The starting design was an 84-residue minibinder modelled against bacterial FAD synthase, possibly a single domain of the enzyme.

Target sequence: MTIGFFDGVHIGHQALLRRLREFPHATILTFTSHPQSVLRPPAPPLLIPYELKIALLKPFADTVVIRDFTKEFASIPYDHLLDQFDISHLILGKGASFGESRKGREANVREYASKRGIEVEYCPKILFDGEPVSSSRIRKAVSEQNIPLAQQLLGRPL

Starting binder: MKVYSAELNDKKFVIDKSNGYIDVEIYSYKKKKLPFFMAILIAKSKDFKNKNIPLEQLKRLLKFDGFSDEEIEEIISLIKKALQ

Modelled complex:
């Protein structure tokens, strides 16, 4: 299982999602809106439409679960959120956090998982030309009209 | 593309079958009678038939969200109609 917004489904996301796909019953939890819209407004502009994001995620999972990122959702304790899923392997991006007060961070998630026989993996960031691939880097490339770089970081044409 | 829907206990269920996938959409009519989005579960149509793995995940989510057995049975019934 993995959890993320996955804006743009860029090559860094694809590396994590390929790792997820190696496990049976791969599940993605994602959201209709950027979590920052609730946690620390305003949210950044989206790289891709919602429908395209979902279409790009579908091949990497057997099940895609989508929640609206409301204040109510953001207040769910990280362990209660994880309990909604039957998890054998939890595949997350390095530095990922989730759940109430962002307490679903690596140390707490590993403790939760150790009590339940869940294996946890934090995937390293992917570099392109020595710099991390990120949605922010892609937004900057697009804003500067550097479409070739944006397409390389996305791993697909715009 | 076919859409199957029902309403029960201030909730709305919408099942969309398209391109070999089942999309399960769940809404609730809270205090203001306007539907608010609760969740979507998407899986391949064939996986809903085989071992019921997407159905078991759906039931788990609905139980955690406090859905009644009657509400869960209604959603499962809609999915079965979509699979016919």

All structures and outcomes described here were predicted computationally, and none was checked by experiment.

The binder's fourth strand paired with a target strand, I40 and I42 forming backbone hydrogen bonds to target I66 and V64, while binder L41 rested on target T63 and V65. The binder's second helix covered target Q84 and F85, and its D65 formed a salt bridge with target R67. Each round made substitutions in the best binder so far, termed the reference.

## Round 1: I53L and Q57Y

Binder I53 lay against target H25, while Q57 contacted target F85 and hydrogen-bonded to the Q84 backbone. Introducing I53L and Q57Y gave what was likely a far poorer binder than the reference. It could not be placed reliably on the target, leaving the cause unclear.

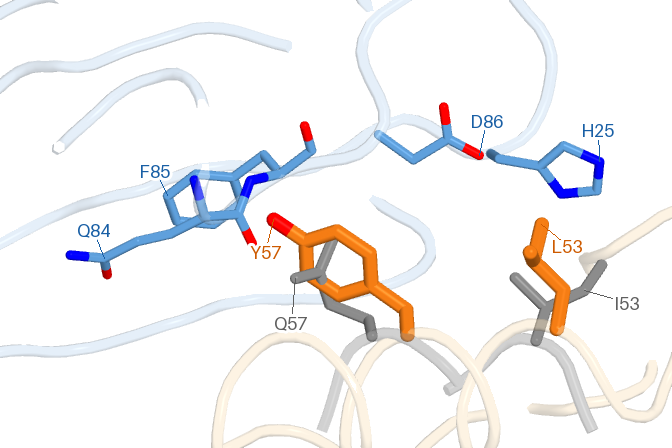
I53L and Q57Y overlaid on the earlier pose, with old side chains gray, new ones orange and target H25, Q84, F85 and D86 blue. Here and below, any dashes link polar atoms that lie close in one sampled model; the discussion ignores those that don't recur across predictions.

## Round 2: Q57M and F64G

Q57M was paired with F64G, which removed a ring lying on target D83 and Q84. The target was predicted to be held more weakly. M57 met target T63 and F85 without the hydrogen bond, and G64 only grazed Q84. Either loss, or glycine's tendency to destabilize helices, may have contributed.

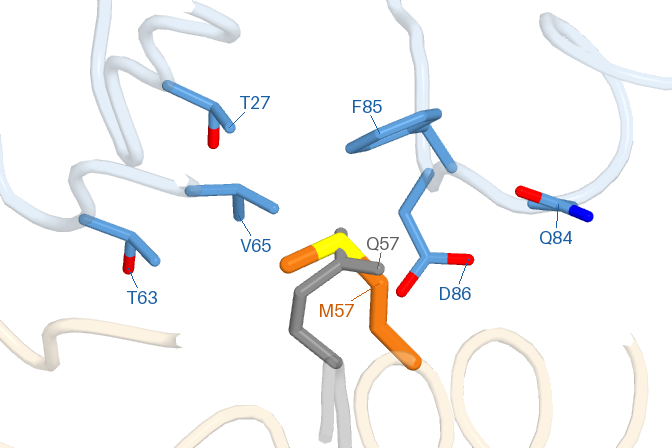
Q57M with target T63, V65, Q84 and F85.

## Round 3: E56R and I75V

E56R and I75V changed helical residues with no lasting target contact. The variant was expected to be better able to bind and became the reference. R56 lightly touched target D86, and binder F64 reached H80. A positive charge near that aspartate plausibly helped, although neither substitution was tested alone.

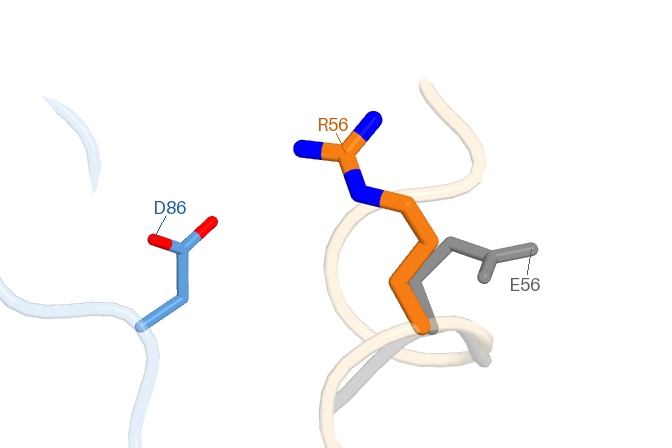
E56R with target D86.

## Round 4: K44I

K44I replaced a fourth-strand lysine that grazed target D62. Judged against the reference, the modelled hold was looser. I44 made no persistent contact, and backbone hydrogen bonds from binder M38 and I40 to target R67 and I66 disappeared, suggesting disturbed strand pairing.

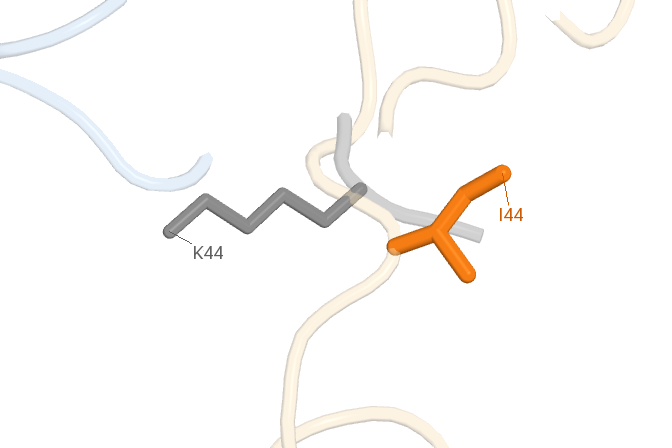
K44I in the binder.

## Round 5: L61I

L61I altered a second-helix residue in light contact with target V65, R67 and Q84. Predicted binding was on par with the reference, which was retained. I61 settled against V65, so a similarly sized aliphatic side chain appeared acceptable.

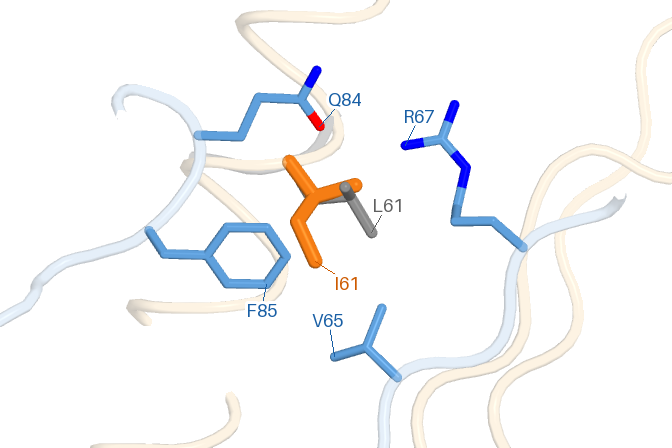
L61I with target V65, R67, Q84 and F85.

## Round 6: L61F and D65L

L61F enlarged the same leucine, while D65L replaced the salt-bridge partner of target R67. The target was predicted to be held far more weakly. F61 contacted target V65, R67 and F85, but L65 merely brushed R67, and binder Q57 shifted from Q84 and F85 to D86. The lost charge pair, crowding by the ring, or both could have been responsible.

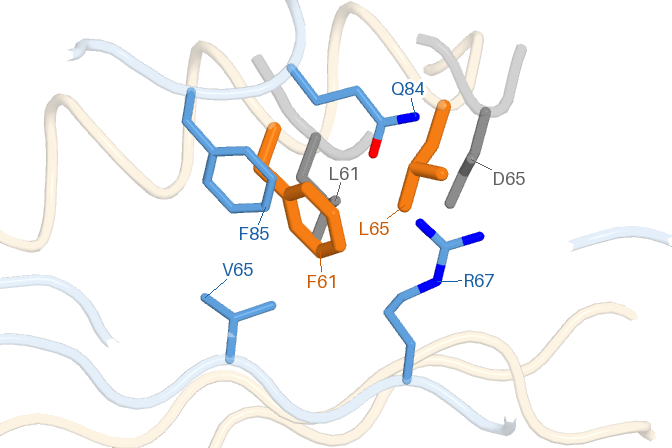
L61F and D65L with target V65, R67, Q84 and F85.

## Round 7: A39G and I42L

In the binder's fourth strand, A39 skimmed target I66 and R67, and I42 leaned on K58. A39G with I42L was expected to leave the design less able to bind. G39 kept the light contacts, while L42 kept its backbone bond but moved onto target V64 and I66. Both new residues have lower strand propensity, a possible cause.

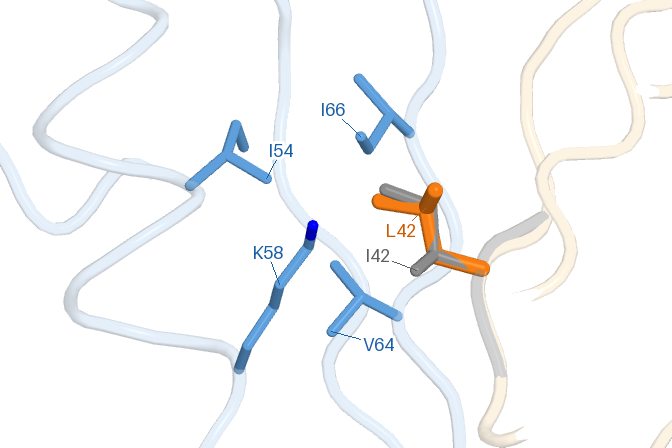
I42L with target I54, K58, V64 and I66.

## Round 8: A43P

A43P replaced a strand alanine that lightly touched target D62 and T63. The computed hold was looser than that of the reference. P43 lost those contacts, the binder shifted, and its F37 left target T32 and D68. Proline, with its constrained backbone, probably distorted the strand.

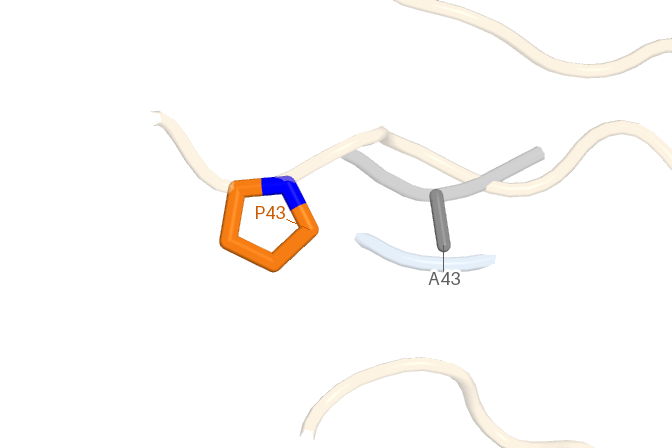
A43P, with the earlier binder overlaid on the new pose.

## Round 9: D47Y

D47Y replaced a first-helix aspartate close to the like-charged target D62. The result was likely a far poorer binder. Y47 only grazed target H25 and D62, and binder F37 lost its contacts with T32, R67 and D68. Any relief of repulsion was apparently outweighed by rearrangement elsewhere.

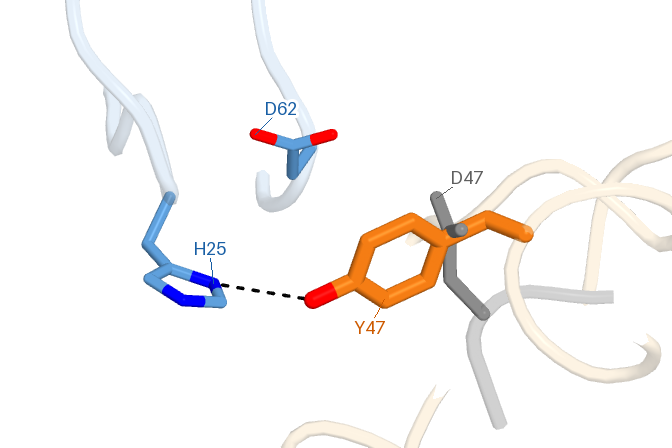
D47Y with target H25 and D62, the earlier binder overlaid on the new pose.

## Round 10: F37N and I42V

F37N removed the loop ring covering target T32, R67 and D68, and I42V shortened the side chain on target K58. With both, the target was predicted to be held more weakly. N37 made a backbone hydrogen bond to D68, and V42 preserved the isoleucine's contacts. Lost aromatic packing seemed the likelier cause, though it was not isolated.

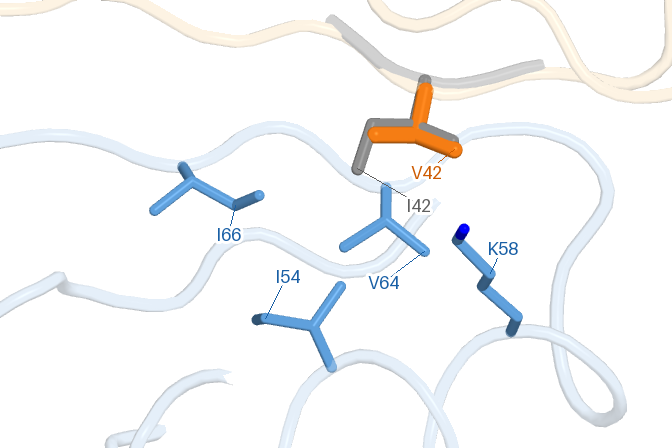
I42V with target I54, K58, V64 and I66.

## Round 11: I40E and R60E

Binder I40 lay on target I66, while R60 contacted target Q84 and F85 and hydrogen-bonded to the D83 backbone. I40E with R60E was expected to leave the design about as able to bind, and the reference stood. E40 kept the I66 contacts and added a hydrogen bond to target Y50, whereas E60 only brushed Q84. Gain and loss may have cancelled.

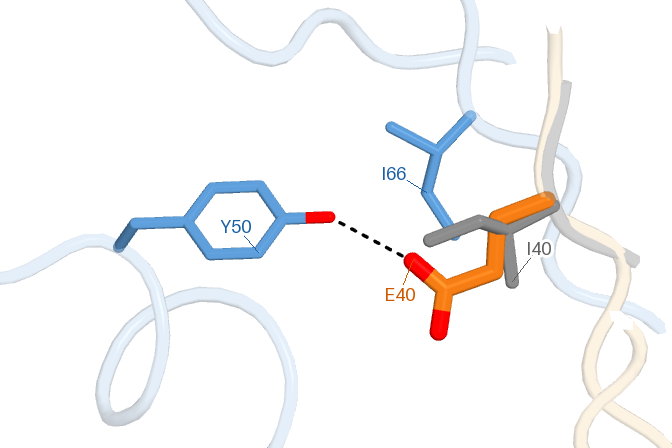
I40E with target Y50 and I66.

## Round 12: D16K

D16K reversed the charge of a second-strand residue with no stable target contact. The modelled hold was firmer, and this variant became the reference. K16 also made no stable contact, so the contacts did not explain the gain.

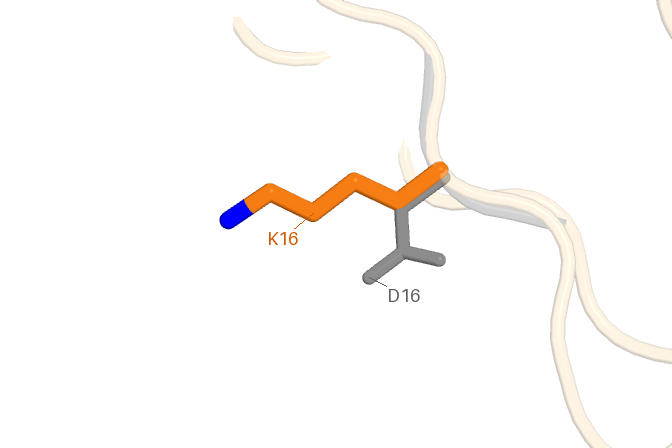
D16K in the binder.

## Round 13: L41Y and L61S

Binder L41 rested on target T63 and V65, and L61 now lay against V65 and F85. L41Y with L61S gave what was likely a far poorer binder. Y41 had no lasting contact, and S61 exchanged its packing for a hydrogen bond to target Q84. Loss of nonpolar cover over V65 was a plausible cause.

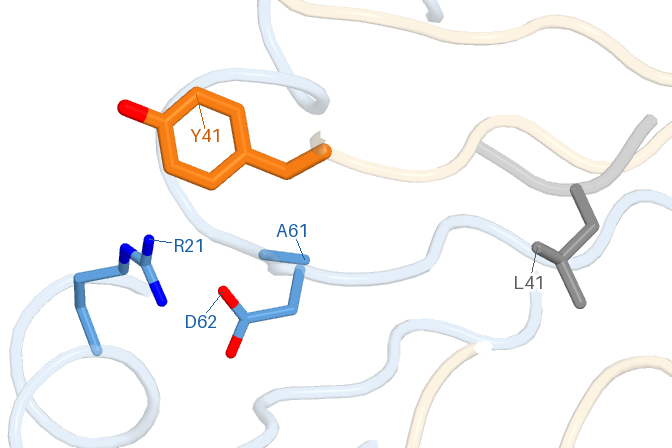
L41Y with target R21, A61 and D62, the earlier binder overlaid on the new pose.

## Round 14: I53S and L61S

I53S and L61S replaced helix residues lying on target H25 and on V65 and F85, respectively. The target was predicted to be held far more weakly. S53 lost H25, and S61 only skimmed V65, Q84 and F85. The serines were probably too small and polar, though their separate effects were unresolved.

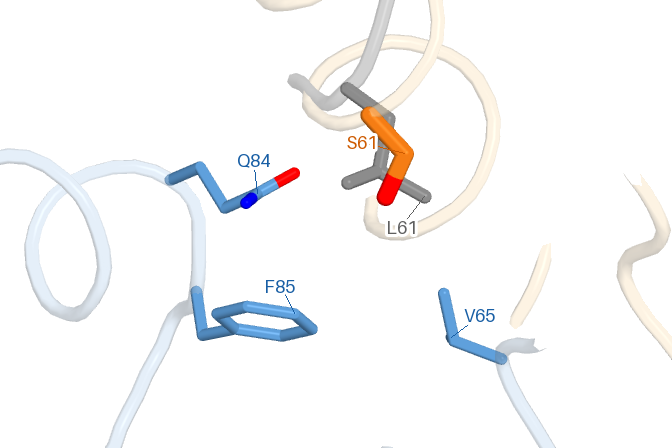
L61S with target V65, Q84 and F85.

## Round 15: L41Y

L41Y alone replaced the leucine on target T63 and V65. The variant was expected to be far less able to bind. Y41 left both residues and just reached target D62. This substitution thus sufficed for a large loss, presumably because the ring did not fit the leucine's site.

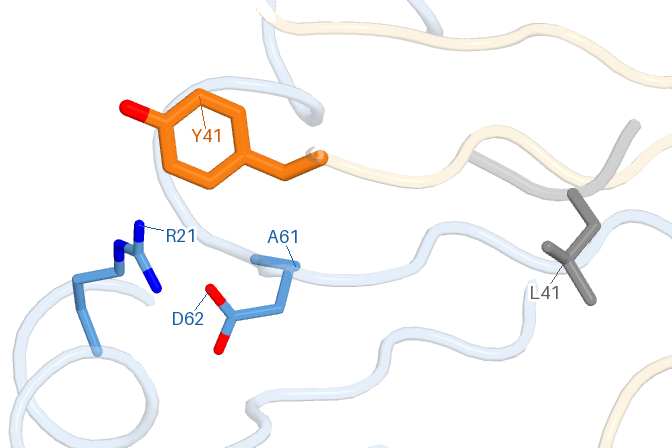
L41Y with target R21, A61 and D62, the earlier binder superposed on the new pose.

## Round 16: D65E

D65E lengthened the acidic side chain paired with target R67. The computed hold was neither clearly firmer nor looser, and the reference was kept. E65 preserved the salt bridge and hydrogen-bonded to target Q84, but binder L61 lost its packing against V65 and F85, perhaps offsetting the gain.

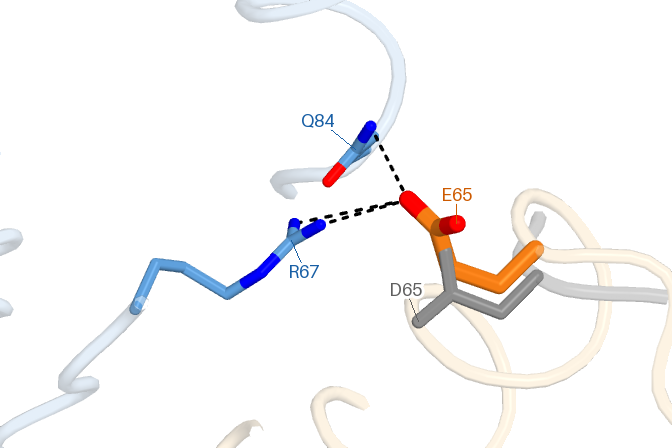
D65E with target R67 and Q84.

## Final design and target preferences

The best design carried D16K, E56R and I75V and was predicted to bind better than the starting design. In its confidently modelled interface, binder R56 formed a salt bridge with target D86.

Final binder: MKVYSAELNDKKFVIKKSNGYIDVEIYSYKKKKLPFFMAILIAKSKDFKNKNIPLRQLKRLLKFDGFSDEEIEEVISLIKKALQ

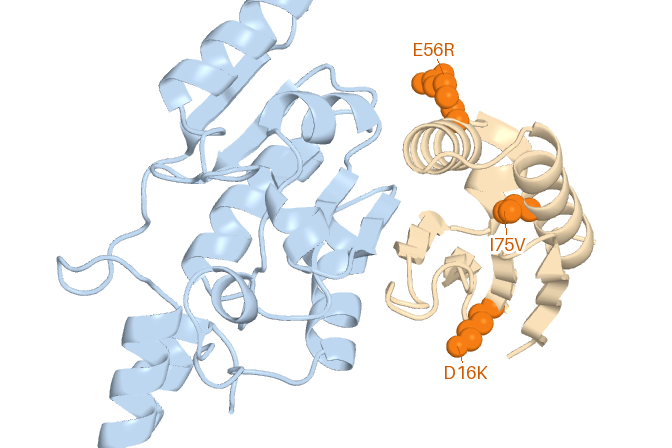
The final complex, with the target pale blue, the binder pale orange and the side chains from D16K, E56R and I75V as orange spheres.

The predictions favored a binder strand hydrogen-bonded to target V64, I66 and R67, with leucine at binder position 41 over target T63 and V65. Less directly, they supported an aromatic residue at binder position 37, aliphatic residues at 53 and 61, retention of Q57 and F64, an acid at 65 facing target R67, and arginine at 56 facing target D86. Lysine at binder position 16 was favored without an evident contact. In the binder, the predictions argued against tyrosine at 41 or 47, proline at 43, isoleucine at 44, and combinations that replaced nonpolar interface side chains with glycine or small polar residues.